Side-chain substitutions in a nanobody against a GCN5 family acetyltransferase

The surface considered here, on a GCN5 family acetyltransferase from Actinomycetes, spans several β-strands, their adjoining loops and a short stretch of helix. It carries many glutamates and aspartates, interspersed with threonines, small nonpolar residues and a few basic side chains. All structures and effects on binding below come from a model, and none has been measured.

Target sequence: MERRTPPKVTVRPYRPEDWDAIARIHDIARLDELRCSVGLEAFLTLAETHEEEGLFDGDLWVAEADDGTGEGPQVAGFAAFADAELTWLYVDPARYRQGIGRILLGQVLSADDSARIECTVLAGNDHARALYESAGFTVVETKTGKLAGNERFAATGHVMEWHRP

Starting nanobody: QVQLQESGGGLVQAGGSLRLSCAKSGRSPKRYNMGWFRQAPGKEREFVAAIGRRKFIINYADSVKGRFTILRDKGMNTAYLQMNSLEPEDTAVYYCAAGGRSSWGTENAKFWGQGTQVTVSS

Folding the sequences together gives this model.
Amino acid sequence: MERRTPPKVTVRPYRPEDWDAIARIHDIARLDELRCSVGLEAFLTLAETHEEEGLFDGDLWVAEADDGTGEGPQVAGFAAFADAELTWLYVDPARYRQGIGRILLGQVLSADDSARIECTVLAGNDHARALYESAGFTVVETKTGKLAGNERFAATGHVMEWHRP
Amino acid sequence: QVQLQESGGGLVQAGGSLRLSCAKSGRSPKRYNMGWFRQAPGKEREFVAAIGRRKFIINYADSVKGRFTILRDKGMNTAYLQMNSLEPEDTAVYYCAAGGRSSWGTENAKFWGQGTQVTVSS
């Protein structure tokens, strides 16, 4: 049995046929995010939130991974960017630690020409914070308030900025 | 060009309530972080409340926590400030702001409304 080849990862613009895949990825990965932060009772699906939260307001990038099995590339994550803000970034939990989050982030940073880019990470989501820090984001403010879009829940968020060299 | 128009101000007795609205209009359908600031006579403009366009944490000034609620509609074109248990110290011109870049508030807001007067009588 031949050793499995590392997956090829490419990033491309979103297509409407990607909806089911990104919704599935969000709905699984959001639970990981909430478990270490606001709590699972705050969970809402991508279908319930995407319109109000502006998923399609700007650029929407999709990462595909090809395992070399003949099944072709499969959607492995997505990232959304609007008005100098990284607004969504999720990776299929089955594909963590394959560099997909960093590849998506790299696409966002290279495709935009803003001198300053912002994102917000829920406190407790140390994995995501470490990813952003590895790309050069720094925490500039930490705030506590109510979770936008689900205001019954208190939340603490780290506001992070990246500055173009 | 984005334009912001506040409405809902007026005169109210202490203990009363008002709801302010801020309608965003213009050619761009972009969604922005939105917030409210106020300026009382003889004082500097101060932050009141902000709401992000996505998972942003809603934030309030300490002086209004528990009495004021910021809301926005599904289309993200209108923000509201529900003001309950109003006190004479809340008397001010209230400004809507949009498009801050460096935090999820409106500290570096791109767009400002003209303001709406709120007067709280004792």
């Amino acid at each position: 049995m031949e050793r499995r080849t590392p997956p090829k990862v490419t990033v491309r613009p979103y297509r409407p046929e990607d909806w089911d895949a990104i919704a599935r990825i969000h709905d699984i990965a959001r639970l990981d995010e909430l478990r270490c932060s606001v709590g699972l009772e705050a969970f809402l699906t991508l279908a319930e939130t995407h319109e109000e939260e502006g998923l399609f307001d700007g650029d929407l990038w999709v990462a595909e991974a090809d395992d070399g099995t003949g099944e072709g590339p499969q959607v492995a994550g997505f990232a959304a960017f609007a008005d100098a803000e990284l607004t969504w970034l999720y990776v299929d939990p089955a594909r963590y630690r394959q560099g997909i989050g960093r590849i998506l982030l790299g696409q966002v940073l290279s495709a935009d020409d803003s001198a300053r880019i912002e994102c917000t990470v829920l406190a407790g989501n140390d994995h995501a914070r470490a990813l952003y820090e590895s790309a050069g984001f720094t925490v500039v403010e930490t705030k506590t308030g109510k979770l936008a879009g689900n205001e019954r829940f208190a939340a603490t968020g780290h506001v992070m900025e990246w500055h173009r060299p | 060009q984005v334009q912001l128009q506040e409405s809902g101000g007026g005169l109210v007795q202490a203990g009363g309530s008002l709801r302010l609205s801020c309608a965003k209009s213009g050619r761009s359908p972009k969604r922005y972080n939105m917030g409210w600031f106020r300026q009382a006579p003889g004082k500097e403009r101060e932050f009141v409340a902000a709401i992000g366009r996505r998972k942003f944490i809603i934030n309030y000034a300490d002086s209004v926590k528990g009495r004021f609620t910021i809301l926005r509609d599904k289309g993200m074109n209108t923000a509201y400030l529900q003001m309950n248990s109003l006190e004479p110290e809340d008397t001010a011109v209230y400004y809507c702001a949009a498009g801050g870049r460096s935090s999820w508030g409106t500290e570096n807001a791109k767009f400002w409304g003209q303001g709406t007067q709120v007067t709280v009588s004792s």

Residues are numbered sequentially along each chain, without an antibody numbering scheme. Substitutions are always in the binder, and each trial is made on, and compared with, the running best. This is initially the starting nanobody, which the model cannot place on the target with confidence.

Trial 1. Serine 102 to arginine lengthens a CDR3 side chain that has no assignable contacts. The predicted effect is negative, and the substitution is dropped. The variant also lacks a reliable pose, so there are no contacts to explain the decline.

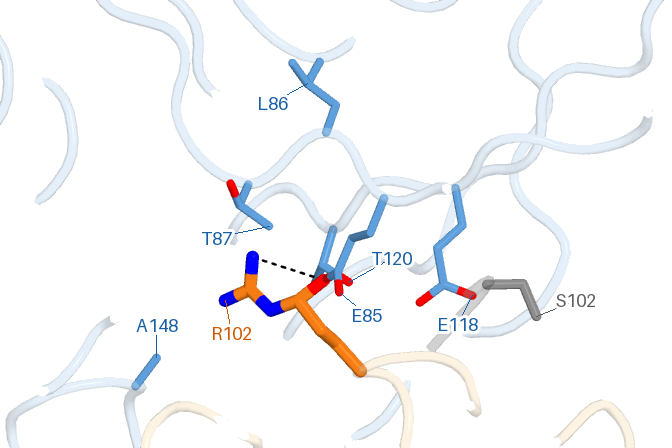
Serine 102 to arginine near target Glu85, Thr87 and Glu118, with the old binder laid onto the new pose; in close-ups the old side chain is gray, the new one orange and target residues blue. Dashes in these pictures mark polar contacts in a single prediction; some don't hold up in repeat predictions, and the text doesn't count them.

Trial 2. In CDR1, tyrosine 32 to valine replaces an aromatic ring whose partners are unknown. Predicted binding is essentially unchanged, and Tyr32 stays. The placement of the nanobody remains uncertain, so little can be inferred about this position.

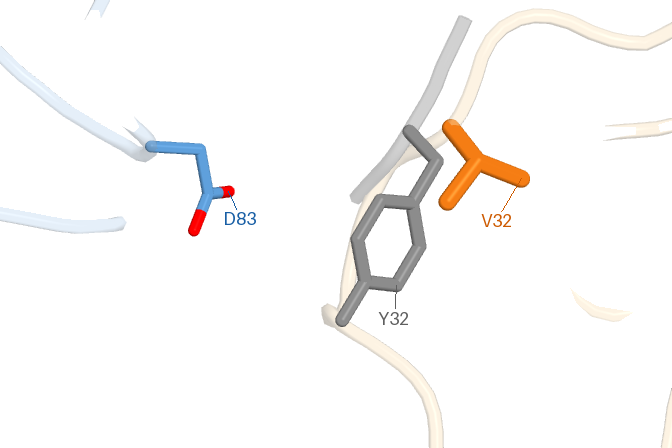
Tyrosine 32 to valine, with target Asp83.

Trial 3. Arginine 53 to histidine alters a CDR2 residue that likewise has no established contacts. The variant is a poorer predicted binder and is set aside. No dependable pose emerges, although giving up a positive charge could plausibly be costly against so acidic a surface.

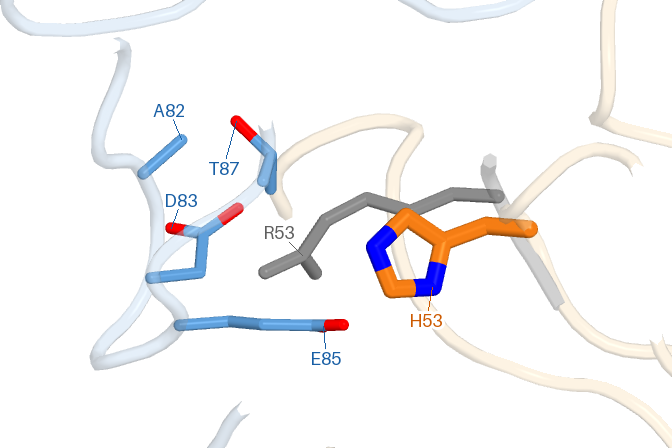
Arginine 53 to histidine, with target Ala82, Asp83, Glu85 and Thr87.

Trial 4. Lysine 55 to tyrosine exchanges a flexible CDR2 cation, with no defined partner, for an aromatic ring. Predicted binding is greatly improved, and the variant becomes the running best. A credible pose now appears, in which Tyr55 hydrogen-bonds to target Glu33 and Tyr90 and lies against Glu33 and Leu122. A rigid ring offering both packing area and a polar group probably anchors the loop better than lysine does.

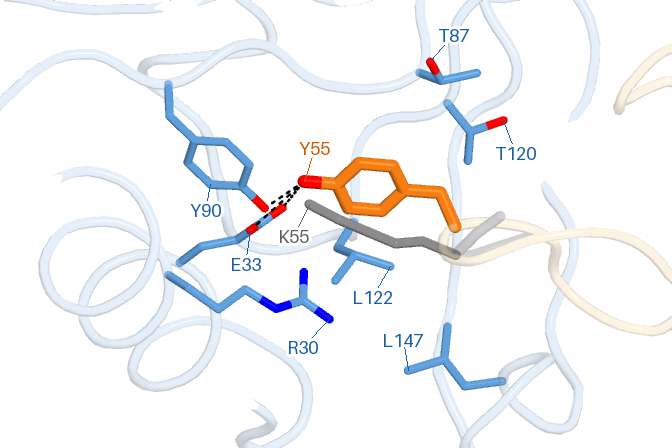
Lysine 55 to tyrosine, with target Glu33, Tyr90 and Leu122.

Trial 5. Arginine 53 to asparagine shortens a side chain that now rests against target Glu53 and forms a salt bridge with Glu85. The predicted effect is strongly negative, and Arg53 is retained. The model no longer settles on a pose. Asparagine has neither the charge nor the reach of arginine, which suggests that the pairing with Glu85 helps to position the binder.

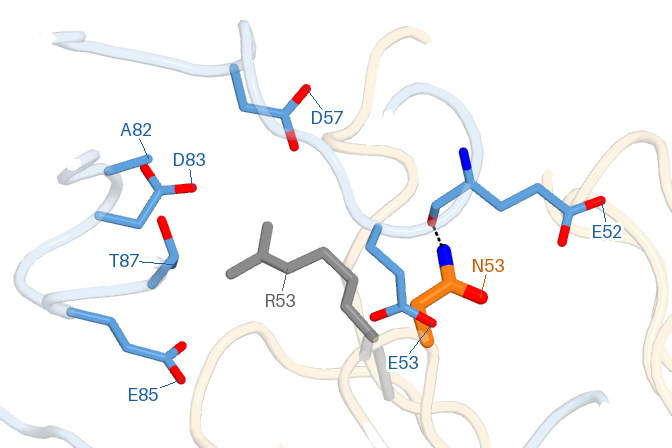
Arginine 53 to asparagine, with target Glu53, Asp83 and Glu85.

Trial 6. Arginine 54 to tyrosine is combined with glycine 100 to aspartate. Binder Arg54 hydrogen-bonds to target His26, Tyr90 and Glu53 and packs against Trp88, among others, but lies close to the like-charged target Arg30. Gly100, in CDR3, makes no consistent contact. The pair is superior by the score, and both substitutions are carried forward. The binder shifts: Tyr54 lies over target Gly54, Asp57, Ala82 and Thr87 and hydrogen-bonds to Asp83, while Asp100 forms a salt bridge and a backbone hydrogen bond with Arg116. Binder Arg31 and Arg53 gain hydrogen bonds to the target backbone, and binder Lys30 loses a salt bridge to Asp83. Relief of repulsion, ring packing and the new charge pair may all contribute, and neither substitution can be credited alone.

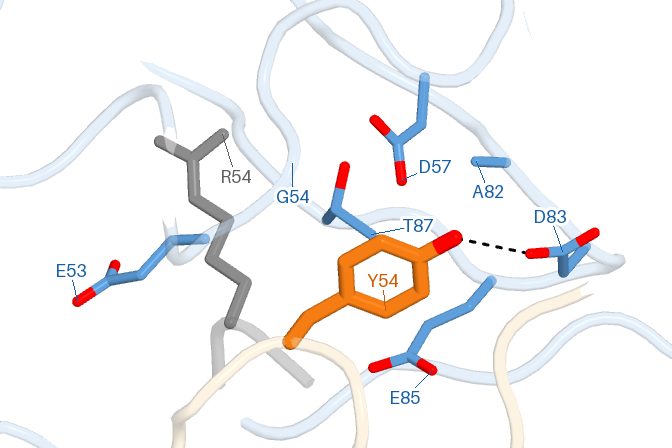
Arginine 54 to tyrosine, with target Gly54, Asp57, Ala82, Asp83 and Thr87, and the old binder laid onto the new pose.

Trial 7. Arginine 101 to aspartate reverses the charge of a CDR3 residue that packs against target Arg116, placing two cations close together. The variant is a much poorer predicted binder and is discarded. No reliable pose remains. Although aspartate might seem to suit Arg116, target Glu118 and Glu161 are also nearby, and a second carboxylate beside binder Asp100 may be unwelcome among them.

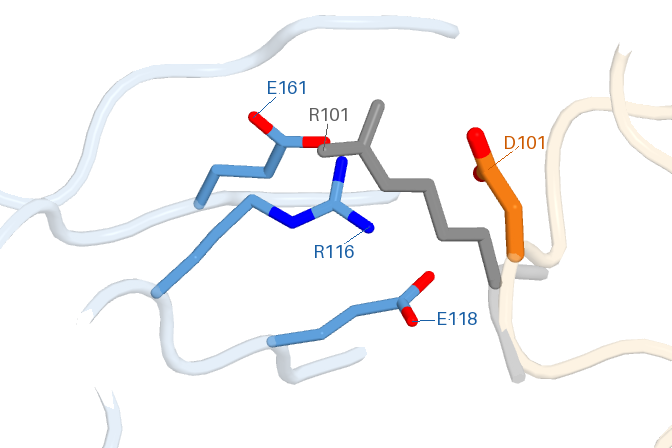
Arginine 101 to aspartate, with target Arg116, Glu118 and Glu161.

Trial 8. Phenylalanine 56 to glycine removes a CDR2 ring that packs against target Thr120 and Leu122, at a residue whose main chain hydrogen-bonds to that of Ala148. Predicted binding is improved, and Gly56 joins the running best. The main-chain bond survives, and binder Ile57 gains packing against target Lys143 and Gly157, although Asp100 loses its salt bridge with Arg116. Less bulk, or more backbone freedom, may let CDR2 settle more closely against the target.

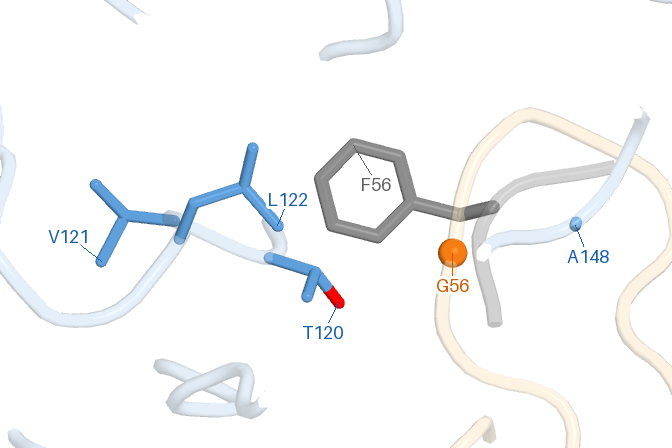
Phenylalanine 56 to glycine, with target Thr120, Leu122 and Ala148.

Trial 9. Tyrosine 54 to phenylalanine is made together with tyrosine 55 to histidine. Tyr54 covers the target patch around Ala82 and Thr87 and hydrogen-bonds to Asp57 and Asp83; Tyr55 touches target Thr49, Glu53 and Trp88, with hydrogen bonds to the first two. The predicted effect is positive, and both are kept. Phe54 retains most of the packing without the hydrogen bonds. His55 packs against target Glu53, Thr87 and Trp88, and hydrogen-bonds to Glu53, Trp88 and the backbone of Thr87. The compact imidazole may suit this polar niche, and the hydroxyl at 54 seems dispensable, but their separate effects are unresolved.

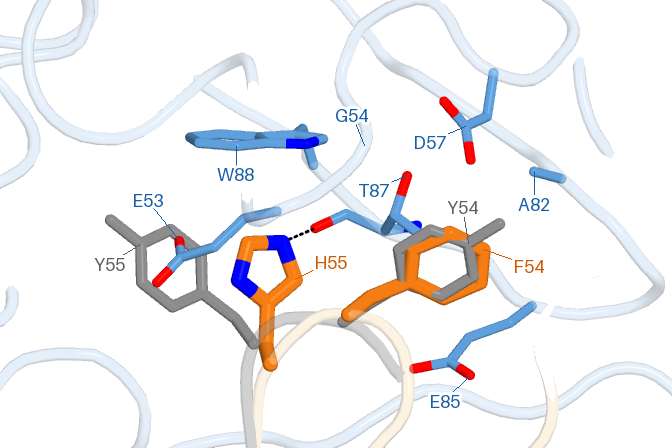
Tyrosine 54 to phenylalanine and tyrosine 55 to histidine, with target Glu53, Asp57, Ala82, Thr87 and Trp88.

Trial 10. Arginine 53 to glutamine accompanies aspartate 100 to glycine. Arg53 pairs with target Glu85 and hydrogen-bonds to the backbone of Asp83, while Asp100 has a backbone hydrogen bond with Arg116. The variant is far inferior by the score, and neither change is kept. It cannot be placed with confidence. Loss of the charge at 53 would fit trial 5, though the return to a flexible glycine in CDR3 may also matter.

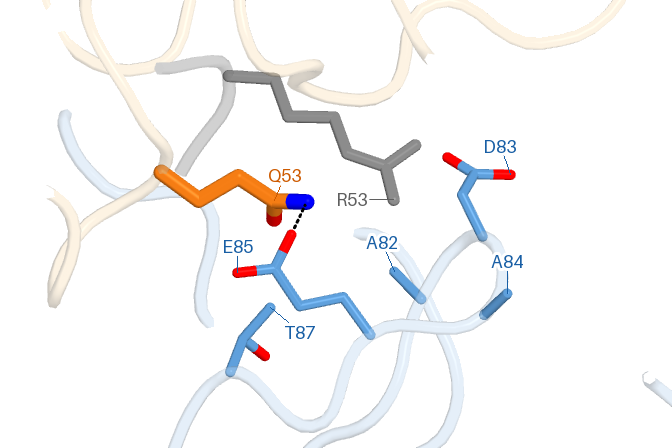
Arginine 53 to glutamine, with target Asp83 and Glu85.

Trial 11. Arginine 53 to tyrosine and phenylalanine 54 to serine replace both the partner of target Glu85 and the ring covering target Gly54, Asp57, Ala82, Glu85 and Thr87. Predicted binding is greatly reduced, and the running best stands. Tyr53 only grazes target Glu52 and Asp57, and Ser54 offers a hydrogen bond to Glu85 in place of broad packing. Binder Arg31 also loses its bonds to the backbone of target Glu51 and Glu52, turning to Asp83. The new polar contacts apparently cannot make up for losing both a salt bridge and a ring's packing.

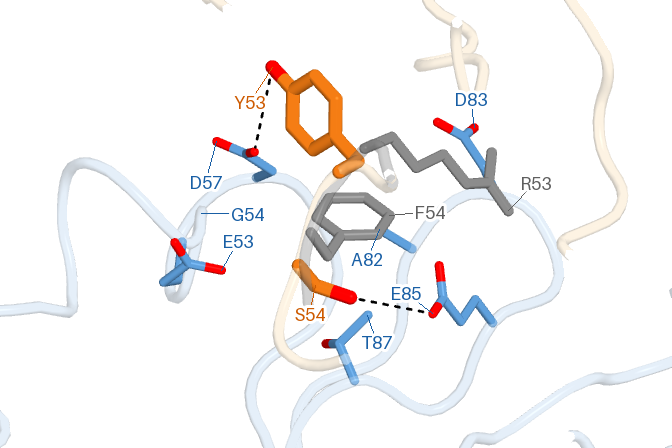
Arginine 53 to tyrosine and phenylalanine 54 to serine, with target Asp57, Ala82, Glu85 and Thr87.

Trial 12. Glycine 56 to tryptophan is paired with arginine 101 to tyrosine. Gly56 makes the main-chain bond with target Ala148, and Arg101 rests against Arg116. The result is a much poorer predicted binder, and both substitutions are dropped. The pose becomes indeterminate. Crowding by the indole would agree with trial 8, but removal of the cation at 101 could equally be responsible.

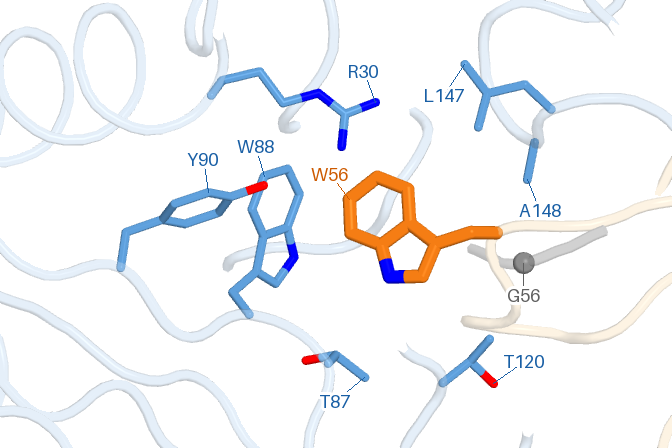
Glycine 56 to tryptophan, with target Trp88, Thr120, Leu147 and Ala148.

Trial 13. Arginine 31 to glycine is tested with isoleucine 57 to threonine. Arg31, in CDR1, forms a salt bridge with target Asp57 and hydrogen-bonds to the backbone of Glu51 and Glu52. Ile57, in CDR2, packs across target Lys143 to Gly145 and Ala155 to Gly157. The predicted effect is strongly negative, and the pair is not adopted. No trustworthy pose is found. The variant probably weakens a charged anchor and a nonpolar one at once, in unknown proportions.

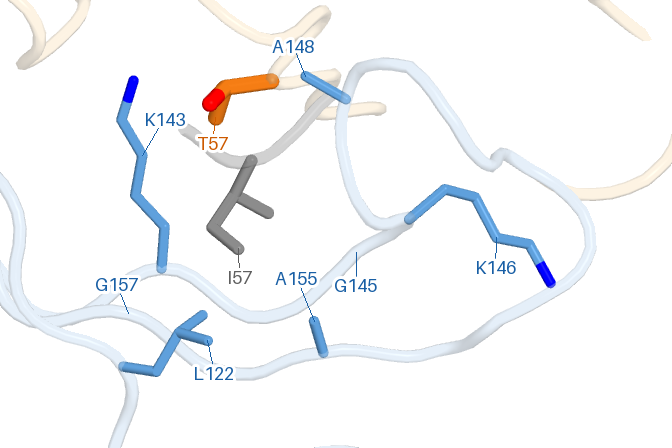
Isoleucine 57 to threonine, with target Lys143, Gly145, Ala155 and Gly157, and the variant laid onto the earlier design's pose.

Trial 14. Arginine 53 to leucine puts a hydrocarbon in place of the group that engages target Glu85 and the Asp83 backbone. Predicted binding is sharply reduced, so Arg53 stays. Leu53 merely packs against Asp83. Binder Arg31 leaves the backbone of target Glu51 and Glu52 and pairs with Asp83, and Arg101 gains a salt bridge with Glu161. These gains do not compensate, suggesting that a cation at 53 also helps keep neighbouring contacts in register.

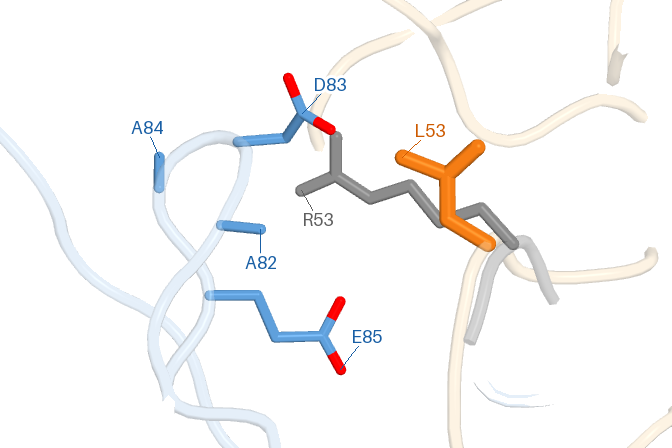
Arginine 53 to leucine, with target Asp83 and Glu85.

Trial 15. Arginine 31 to asparagine comes with histidine 55 to tyrosine. Arg31 holds target Asp57 and the backbone of Glu51 and Glu52, while His55 bonds to target Glu53, Thr87 and Trp88. By the score the variant is far inferior, and it is discarded. Its placement is unresolved. Since earlier running bests accommodate Tyr55, the loss of Arg31 is the likelier cause, although this trial does not isolate it.

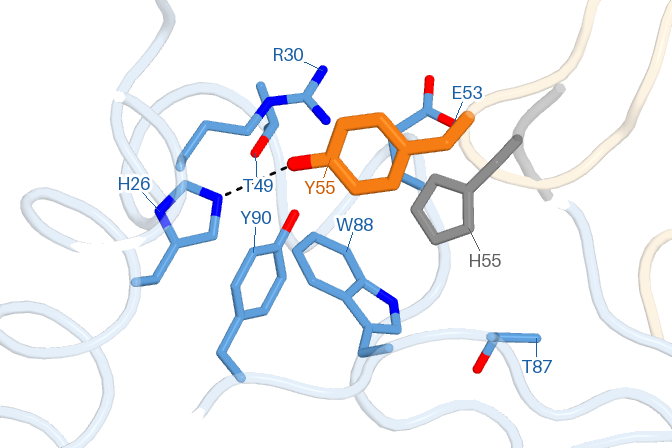
Histidine 55 to tyrosine, with target Thr49, Glu53, Thr87 and Trp88.

Trial 16. Arginine 31 to serine and isoleucine 57 to leucine alter the partner of target Asp57 and the side chain spanning target Lys143 to Gly145 and Ala155 to Gly157. This is a much poorer predicted binder, and the running best is retained. Ser31 makes only a backbone hydrogen bond with target Asp83. Leu57 touches Lys143, Gly145 and Leu147 but no longer the Ala155 to Gly157 strand, and binder Asn59 gains hydrogen bonds to Lys143 and Thr144. The missing charge, the altered branching or both may account for the decline.

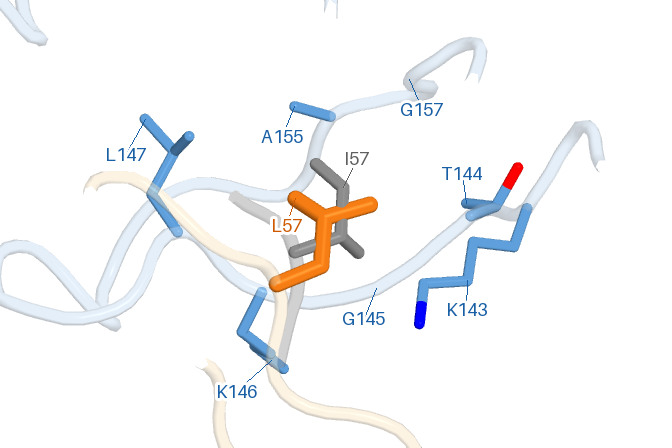
Isoleucine 57 to leucine, with target Lys143, Gly145, Leu147, Ala155 and Gly157.

Trial 17. Arginine 53 to valine and arginine 101 to leucine make nonpolar the residues facing target Glu85 and Arg116, respectively. The predicted effect is strongly negative, and neither is carried forward. The model gives no firm pose. Removing two cations probably costs attraction to the acidic surface, and any relief of repulsion from Arg116 is insufficient to offset it.

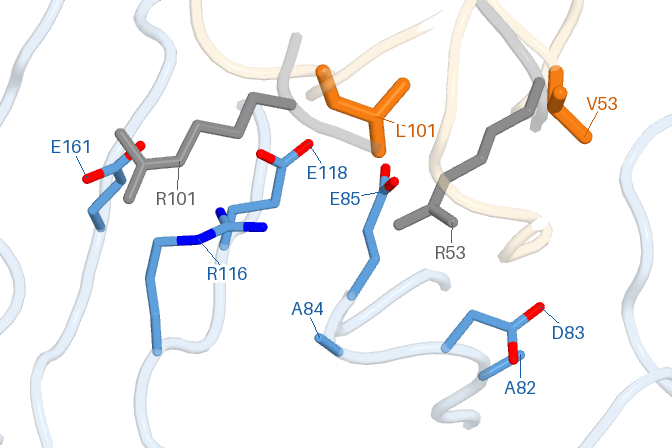
Arginine 53 to valine and arginine 101 to leucine, with target Asp83, Glu85, Arg116, Glu118 and Glu161, and the variant laid onto the earlier design's pose.

Trial 18. Arginine 53 to lysine substitutes an amine for the guanidinium that contacts target Glu85 and the Asp83 backbone. Predicted binding is about unchanged, and the running best keeps Arg53. Lys53 preserves the hydrogen bond to Asp83 and packs against Glu85, though without a salt bridge. Binder Arg101 gains a salt bridge with target Glu161, while His55 loses its bond to Trp88. A long, positively charged side chain thus seems to matter more than the exact pairing with Glu85.

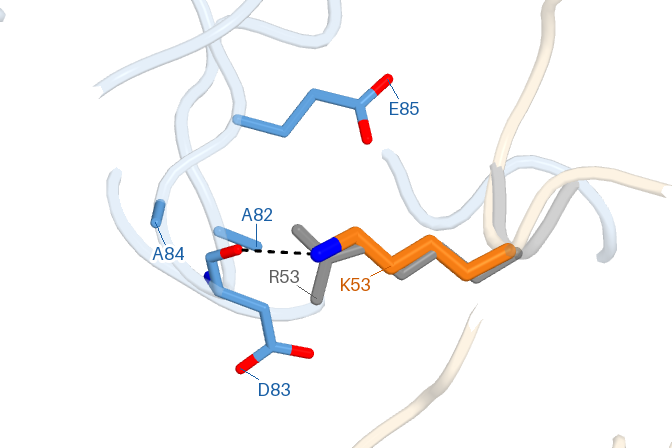
Arginine 53 to lysine, with target Asp83 and Glu85.

The best design overall is that of trial 9, which differs from the start by Phe54, His55, Gly56 and Asp100. It is a far better predicted binder than the starting nanobody, and its interface is modelled with confidence.

Final nanobody: QVQLQESGGGLVQAGGSLRLSCAKSGRSPKRYNMGWFRQAPGKEREFVAAIGRFHGIINYADSVKGRFTILRDKGMNTAYLQMNSLEPEDTAVYYCAAGDRSSWGTENAKFWGQGTQVTVSS

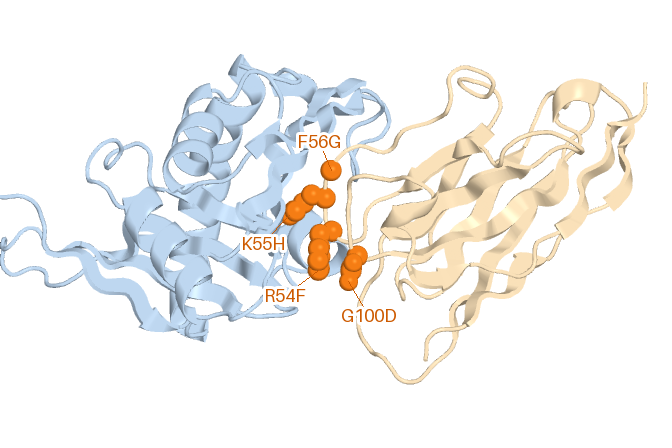
The final complex, with the target pale blue, the binder pale orange and side chains that differ from the start as orange spheres.

Against this target, the predictions favor a CDR2-centred interface, with long cations facing the acidic residues. Binder position 53 is best served by arginine or lysine, reaching target Asp83 and Glu85. Arg31 engages target Asp57 and the backbone of Glu51 and Glu52, and appears worth keeping, although it is only ever replaced alongside another residue.

The favored CDR2 continues with an aromatic ring at 54 over target Ala82 and Thr87, a hydrogen-bonding ring such as histidine at 55 beside target Glu53 and Trp88, and glycine at 56. Ile57 then packs across the target's Lys143 and Gly157 segments, while the main chains of binder Gly56 and Ile58 bond to target Ala148 and Lys146. In CDR3, Asp100 and Arg101 meet target Arg116, Ser102 hydrogen-bonds to Glu118 and Lys143, and Ser103 to Glu141.

The predictions most clearly disfavor uncharged residues at 53 and an acid at 101, and they prefer glycine to a bulky ring at 56. On the weaker evidence of paired substitutions, they also argue against shortening Arg31, removing the ring at 54 or replacing Ile57.